Q: The target is a type II toxin-antitoxin system toxin of the RelE/ParE family, from Betaproteobacteria, and the sequence may be one domain of it.
Target sequence: MQWKFKTYVSPTGRAEVQDEIDALEVEVSIGFQVRIRYLATTPKNDWKKPHARKLQGVKDVYEIRFKANGVEFRPLGYFGPNEGEFTILIWAYKKQDIYDPANAIKSADKRRKQIVEGKGECTDLQIDGVNFPPIEE
Starting binder, an 82-residue minibinder: QNKKKKKKKKKKKKRKKGLTKSELEEEYEELVKELVKLYKLFKKEKKNGGDTSEIEKAIEELLEDMEEVLELLSEAEEEEDD

This is the structural model for those sequences.
């Protein structure tokens, strides 16, 4: 059981989420990678605090939770579109319990619907220049 | 040394008793800084076509330690809910 991570692609073909991830400072990128490596082997029912959380008031949206360089990152996503996949819908962080961007949850909900309705797409998450040695070795 | 192994066991037991979520998160952040250093060494050595096996072993050991801290954070969260 291992989740495959994907990122949202807009109806016009822009890989905005992948672009955000590609622009991360190395410390943030590594912190993110270790967190999703851990979550990749975590059953959906165990996606809960402190490393993840199902958001209330919106259908099927989860947050990934990690801290890097003093910033509390909260990328939002959902389990889909296919079985065994988790798609990151928007890159976000929290400042004093307020999402940045402020519309992060609304945007995630909209992007999830776009993918479900066939108007948006997603693509495999690519992390530039980083291939951690396999743990099982 | 057998004392290093026993000291690590005792330190882990004391950590469960006395460490808060905040303290565990701070420890995790320090481990991330160490991983960044190893990652930079790994990339440099790989770009130069050198042998990365020792760096890979150090990264694997560090990832194991980091995963243990993440599990401790999950356990601390569940205990608070009870």
């Amino acid at each position: 059981m291992q989740w495959k991570f994907k990122t949202y692609v807009s109806p016009t073909g822009r890989a905005e989420v992948q672009d955000e991830i590609d622009a991360l400072e190395v410390e943030v990128s590594i912190g993110f990678q270790v967190r999703i490596r851990y979550l990749a082997t975590t059953p959906k029912n165990d996606w809960k605090k402190p490393h993840a959380r199902k958001l209330q008031g919106v259908k099927d949206v989860y947050e990934i939770r990690f801290k890097a360089n003093g910033v509390e990152f909260r990328p939002l996503g959902y389990f889909g579109p296919n079985e065994g996949e988790f798609t990151i819908l928007i890159w976000a962080y929290k400042k004093q319990d307020i999402y940045d961007p402020a519309n992060a949850i609304k945007s995630a909900d909209k992007r999830r619907k776009q993918i479900v309705e066939g108007k948006g797409e997603c693509t495999d998450l690519q992390i530039d220049g980083v291939n951690f040695p396999p743990i099982e070795e | 040394q057998n004392k290093k192994k026993k000291k690590k066991k005792k330190k882990k037991k004391k950590r469960k008793k006395g460490l808060t979520k905040s303290e565990l998160e701070e420890e995790y952040e320090e481990l991330v800084k160490e991983l960044v250093k190893l990652y930079k060494l790994f990339k440099k050595e790989k770009k130069n076509g050198g042998d990365t096996s020792e760096i890979e072993k150090a990264i694997e050991e560090l990832l194991e330690d980091m995963e243990e801290v993440l599990e401790l954070l999950s356990e601390a969260e569940e205990e608070e809910d009870d």
Where do the two meet?

A: The binder lays its helices 2 and 3 against a target helix that offers greasy I30 and V34 beside charged E27, R35 and R37, with Y38 at one end. Target loops add K48, K49, P50, H51 and D128, and K67 and A68 sit on nearby strands. On binder helix 2, L35, V36 and Y39 cover I30. On helix 3, L63 and M66 cover V34, L70 and L73 reach H51, and E78 pairs with K48. All of this, poses and rankings alike, is what a structure prediction model expects, and real binding may differ.

Q: Take helix 2 first. E29 lies against the target's K67, and L35 against I30 and F132. What does the double mutant E29->F plus L35->K do?

A: It ranks far lower than the starting design, which stays the incumbent. The model no longer settles on a reliable placement for the binder, so there are no new contacts to read. One likely factor is that L35->K puts a charge where a greasy side chain met I30, but the two replacements come together and the blame can't be divided.

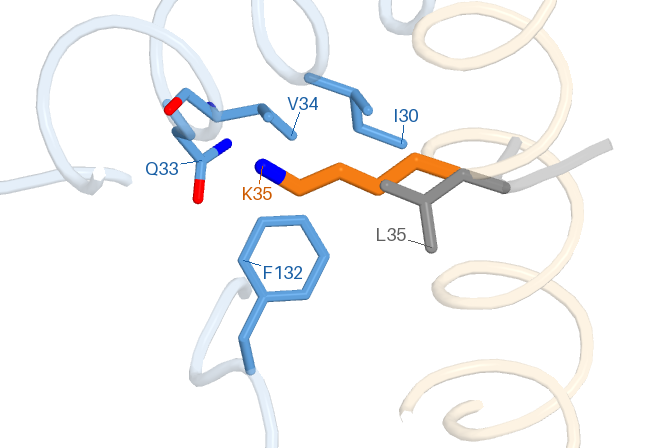
Close-up of L35->K laid onto the earlier design's pose, with the old side chain gray, the new one orange and target residues I30, Q33, V34 and F132 blue. These views use one predicted model apiece and draw its polar contacts as dashes; the text counts only contacts that most of the models share.

Q: On helix 3, L63 touches V34 and R37, while E71 hydrogen-bonds to Y38. What about L63->M together with E71->R?

A: This mutant ranks higher and becomes the new incumbent. M63 keeps both of L63's contacts, as expected of another greasy side chain of similar size. R71 gives up the hydrogen bond and only grazes Y38. Elsewhere V36 now reaches V26, and Y39 gains a hydrogen bond to D128 while leaving V130. The contacts don't show which replacement helps, so the credit stays with the pair.

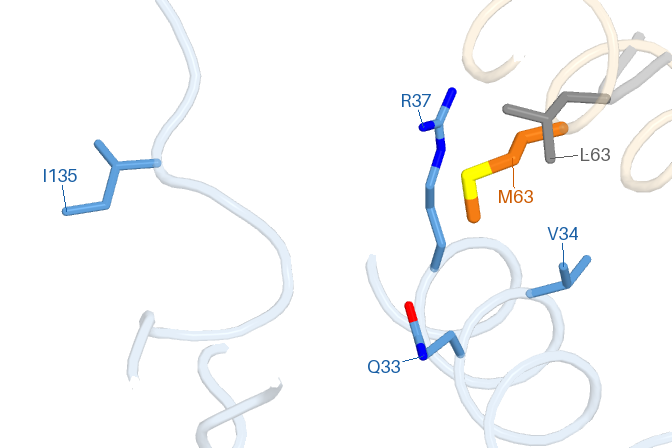
Close-up of L63->M, with target residues Q33, V34, R37 and I135.

Q: In that incumbent, Y39 sits on V26 and I30 and hydrogen-bonds to D128, and E78 pairs with K48. How does Y39->I with E78->Y fare?

A: It ranks lower, so the incumbent stands. I39 still covers V26 and I30 but has no polar group for D128, and Y78 finds no lasting partner in place of the salt bridge to K48. Y28 also leaves V34, and E67 leaves Y38. Losing two polar links probably contributes to the weaker predicted binding, though the mutant can't say which loss matters more.

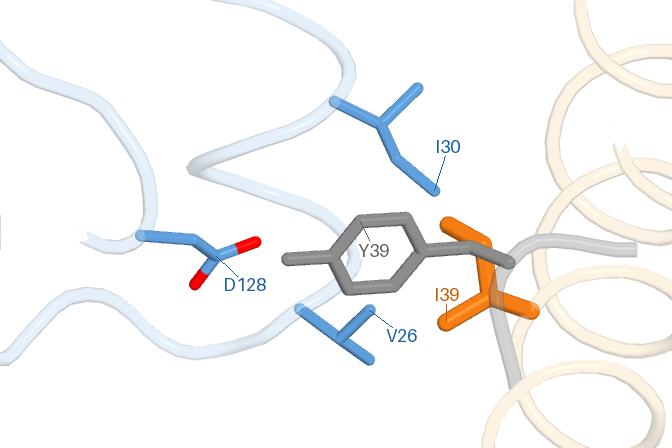
Close-up of Y39->I, with target residues V26, I30 and D128.

Q: R15 is on helix 1, away from the target. Does reversing its charge with R15->E matter?

A: The mutant ranks level with the incumbent, which is kept. Neither side chain has a lasting contact with the target, so little change is to be expected. The one difference at the interface is that V36 no longer touches V26.

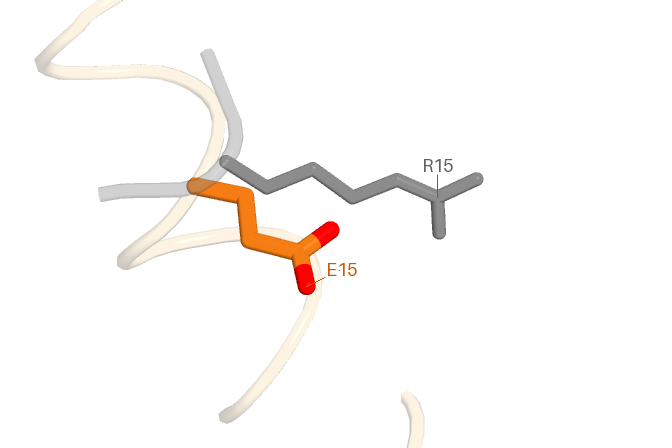
Close-up of R15->E, where no target residue is close enough to be drawn.

Q: E77, near the end of helix 3, lies against the target's K49 and P50. What follows from E77->K?

A: Predicted binding is about as strong as before, and the incumbent remains. K77 keeps P50 but drops K49, perhaps because two positive charges repel. L70 picks up V34, while Y28 loses V34 and Y39 loses I30. The charge reversal is tolerated here, without any gain.

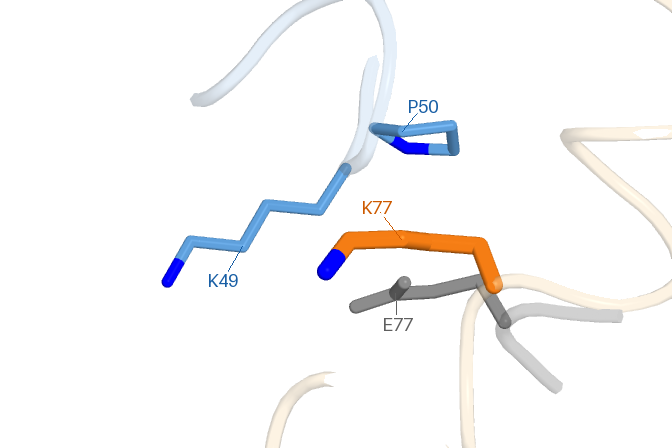
Close-up of E77->K, with target residues K49 and P50.

Q: Back on helix 2, E29 has no lasting target contact in the incumbent. What does the shorter acid do, in E29->D?

A: Nothing that shifts the ranking, so the incumbent carries on. D29 keeps the negative charge and, like E29, has no lasting partner. Around it, L70 gains V34, while Y28 loses V34 and V36 loses V26. A small change of length at a position that makes no contact plausibly costs little.

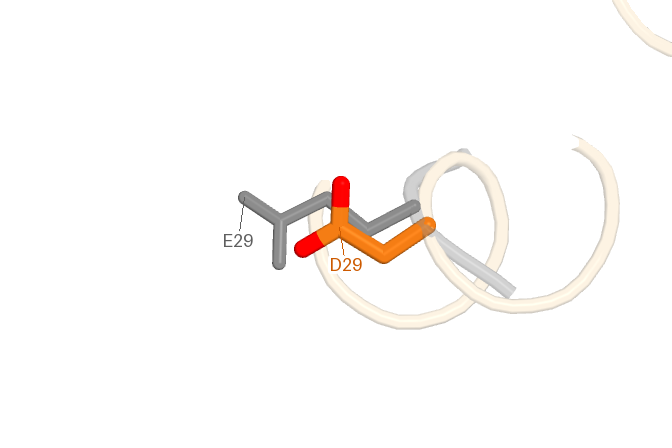
Close-up of E29->D, where no target residue is close enough to be drawn.

Q: K40 on helix 2 only brushes V26, while L70 on helix 3 lies on R35, Y38 and H51, with its backbone hydrogen-bonded to H51. What happens with K40->R and L70->T?

A: Predicted binding is far weaker, and the incumbent is retained. R40 does form a salt bridge with the target's E27. T70, though, keeps only Y38, losing R35, H51 and the backbone hydrogen bond, and Y28, E67 and L73 each lose a contact too. The smaller, more polar threonine probably covers the surface less well, but this mutant alone doesn't separate the two replacements.

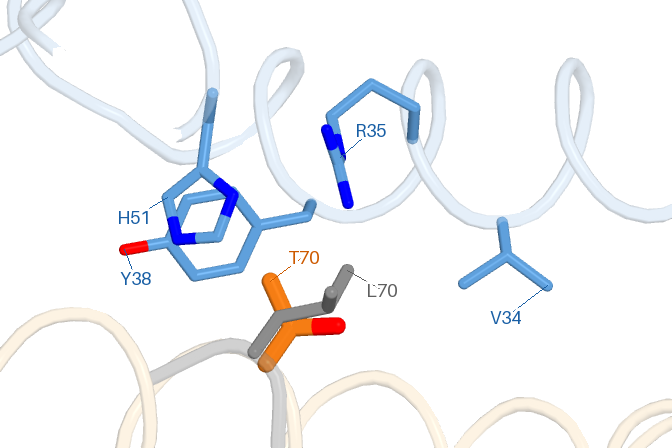
Close-up of L70->T, with target residues V34, R35, Y38 and H51.

Q: E67, also on helix 3, lies on R37 and Y38 and pairs with R37. Can an aromatic side chain stand in, as E67->Y?

A: It can, without benefit: the mutant ranks level, and the incumbent is unchanged. Y67 has no charge to pair with R37, but it covers V34 and Y38. E60 also loses its salt bridge with R37, V36 loses V26 and L70 loses R35. The new aromatic contact may offset those losses.

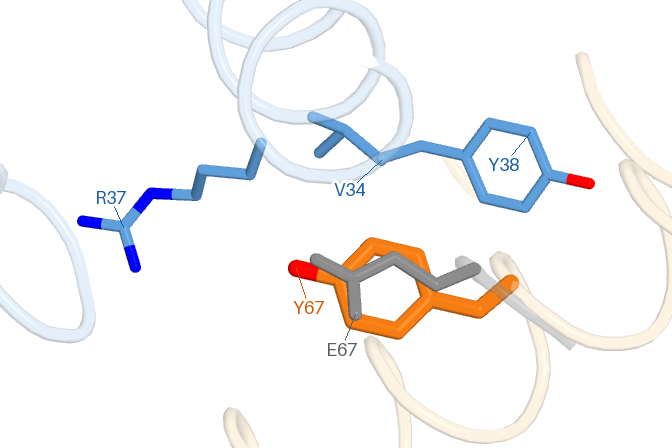
Close-up of E67->Y, with target residues V34, R37 and Y38.

Q: E60 sits one helical turn before M63 and pairs with R37. What does E60->F do?

A: This one ranks lower, leaving the incumbent in place. F60 trades the salt bridge for a contact with P133. Y39 loses its hydrogen bond to D128 but touches G129, and I59 gains V130. The extra greasy contacts don't seem to repay the lost polar ones, a reasonable inference beside a positively charged arginine.

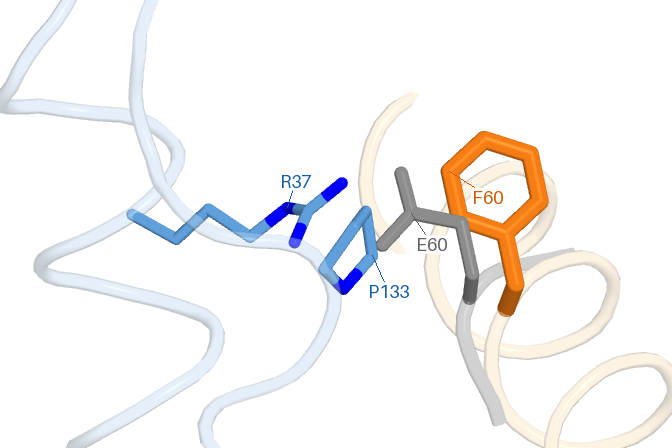
Close-up of E60->F, with target residues R37 and P133.

Q: Two more helix 3 positions: M66 covers V34, and L73 covers H51. How do M66->F and L73->Y do together?

A: Far lower in the ranking, so the incumbent holds. F66 still covers V34, while Y73 leaves H51 for P50. Y28 gains a hydrogen bond to R35, but V36 loses V26 and E27, and E67 no longer lies on R37. Two bulkier aromatics may disturb the fit between the helices and the target, yet nothing here tells which one is responsible.

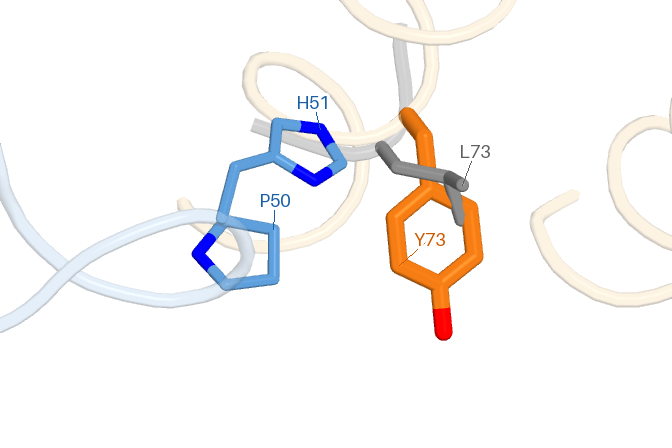
Close-up of L73->Y, with target residues P50 and H51.

Q: At E67 again, what if the charge goes but the size stays, as in E67->Q?

A: The mutant ranks about the same, and the incumbent is kept. Q67 can't form the salt bridge with R37. Instead its side chain hydrogen-bonds to the backbone of V34 and Y38, and it still lies on Y38. Those new bonds plausibly make up for the lost charge pair.

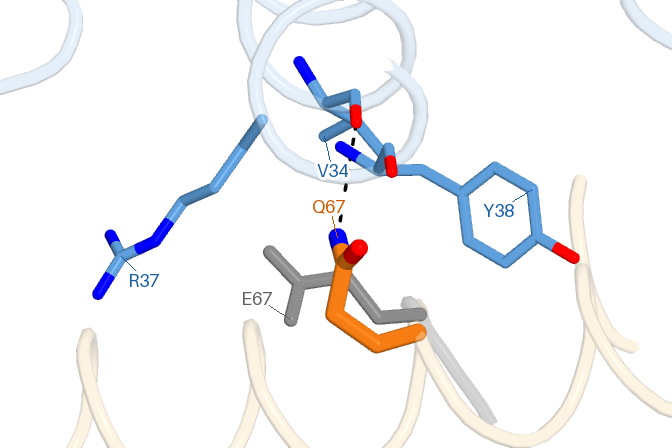
Close-up of E67->Q, with target residues V34, R37 and Y38.

Q: L35 on helix 2 covers I30. Is there room for a larger greasy side chain, L35->F?

A: There appears to be, though the ranking is level and the incumbent stays. F35 keeps I30 and adds V34. In exchange, V36 loses V26 and Y39 loses I30. The gain at one position is probably cancelled by the losses next to it.

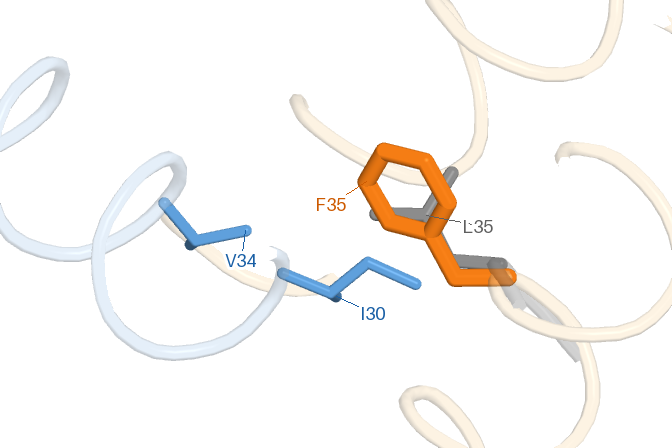
Close-up of L35->F, with target residues I30 and V34.

Q: And a similar swap at the far end of helix 3, L73->F, where L73 touches H51?

A: No real change in rank, and no change of incumbent. F73 still lies on H51, so the greasy contact survives. Y28 swaps its contact with V34 for a hydrogen bond to R35, and L70 gains V34. The position seems to accept either greasy side chain.

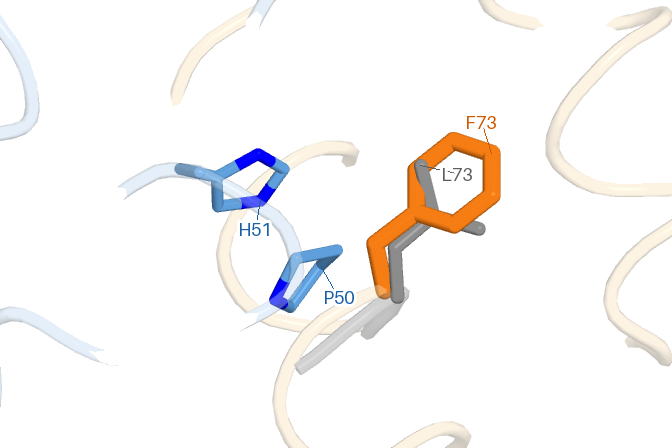
Close-up of L73->F, with target residues P50 and H51.

Q: E77 lies on K49 and P50. What does the other long basic side chain do there, as E77->R?

A: It ranks far lower, and the incumbent is untouched. The model gives no dependable placement for this mutant, so its contacts can't be read. Positive charge near K48 and K49 is a plausible handicap, but E77->K carries the same charge and ranks level. The contacts don't explain the gap between the two.

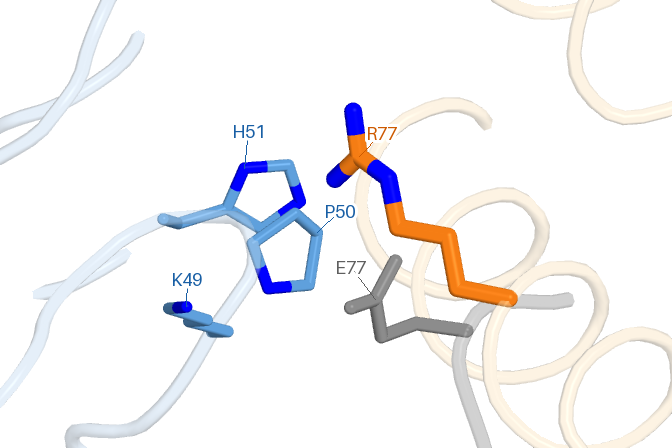
Close-up of E77->R laid onto the earlier design's pose, with target residues K49, P50 and H51.

Q: V32 on helix 2 only skims E27 and I30. What does a polar side chain do there, in V32->Q?

A: It ranks higher and becomes the new incumbent. Q32's own contacts are still light, now spread over E27, G31, K67 and A68. Meanwhile K40 gains a salt bridge with E27, and V36 loses V26. A polar side chain plausibly suits a spot between charged E27 and K67 better than valine does, and the new salt bridge may add to the stronger predicted binding.

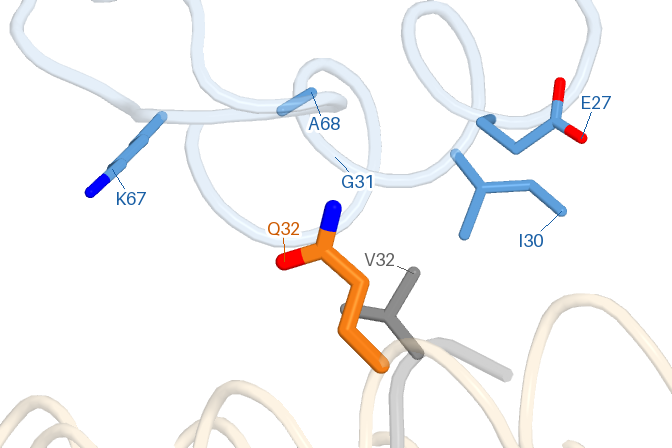
Close-up of V32->Q, with target residues E27, I30, G31, K67 and A68.

Q: With that incumbent, L70 can be tested alone. It lies on R35, Y38 and H51, and its backbone hydrogen-bonds to H51. What does L70->N do?

A: Predicted binding is far weaker, so the incumbent stays. N70 keeps Y38, H51 and the backbone hydrogen bond but loses R35. E67 leaves Y38, L73 leaves H51, and E60 comes near E136, which has the same charge. Y28 does gain a hydrogen bond to R35. A polar side chain probably makes a poor substitute for leucine's greasy surface here.

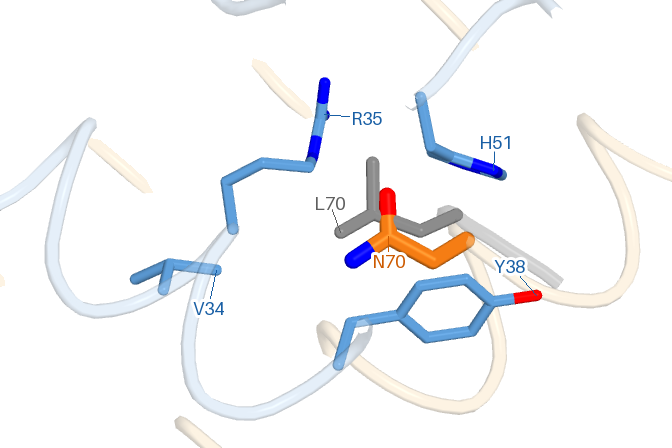
Close-up of L70->N, with target residues V34, R35, Y38 and H51.

Q: Then what about keeping it greasy but larger, with L70->F?

A: That also ranks far lower, and the incumbent is kept. On paper nothing is missing: F70 holds R35, Y38, H51 and the backbone hydrogen bond, and adds V34. Y28 gains a hydrogen bond to the backbone of K67, and S74 gains one to H51. The contacts don't explain the drop. Phenylalanine's bulk may fit badly, but that is only a guess.

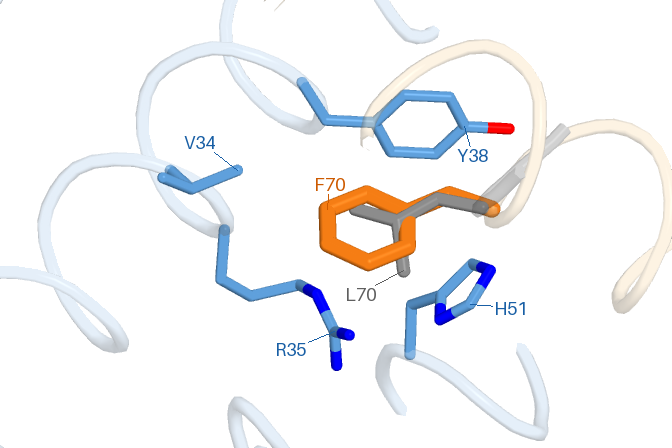
Close-up of L70->F, with target residues V34, R35, Y38 and H51.

Q: Which design is best overall, and how does it compare with the start?

A: The best is the V32->Q mutant, which also carries L63->M and E71->R. It ranks far higher than the starting design, and the model is confident of its interface.
Final binder: QNKKKKKKKKKKKKRKKGLTKSELEEEYEELQKELVKLYKLFKKEKKNGGDTSEIEKAIEELMEDMEEVLRLLSEAEEEEDD

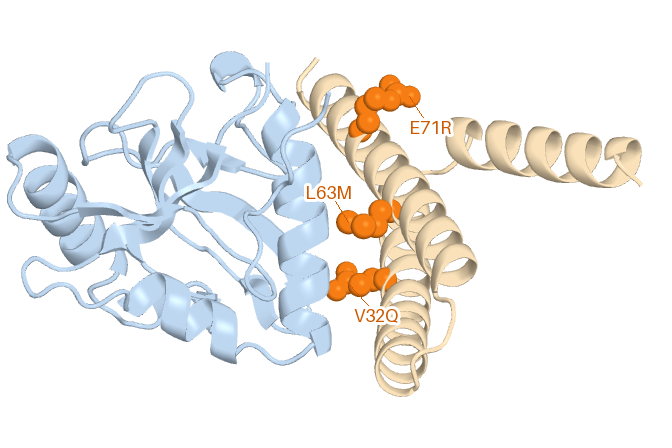
The whole final complex, target pale blue and binder pale orange, with the side chains that differ from the start as orange spheres.

Q: What, then, does this target want from a binder?

A: The predictions favor a greasy core with charged and polar side chains around it. Position 70 is the most demanding: leucine is preferred, since asparagine and phenylalanine each rank far lower alone, as does threonine alongside K40->R. Position 35 should stay greasy to cover I30, and leucine and phenylalanine do equally well there. The same two are interchangeable at 73, against H51. Methionine at 63 serves well over V34 and R37, though its benefit can't be separated from that of E71->R.

Around that core, E60 is worth keeping to pair with R37, because phenylalanine ranks lower. Position 67 is forgiving, with glutamate, glutamine and tyrosine all level. At 32, glutamine is favored over valine, near E27 and K67. At 77, near K49, glutamate is the safe choice: lysine is tolerated and arginine is not. Y39 and E78 are best left to reach D128 and K48, although they were only changed together.

The things to avoid are swapping leucine 70, trading the E60 salt bridge for greasy bulk, and pairing M66->F with L73->Y, where the fault probably doesn't lie in aromaticity at 73 alone, since L73->F holds level.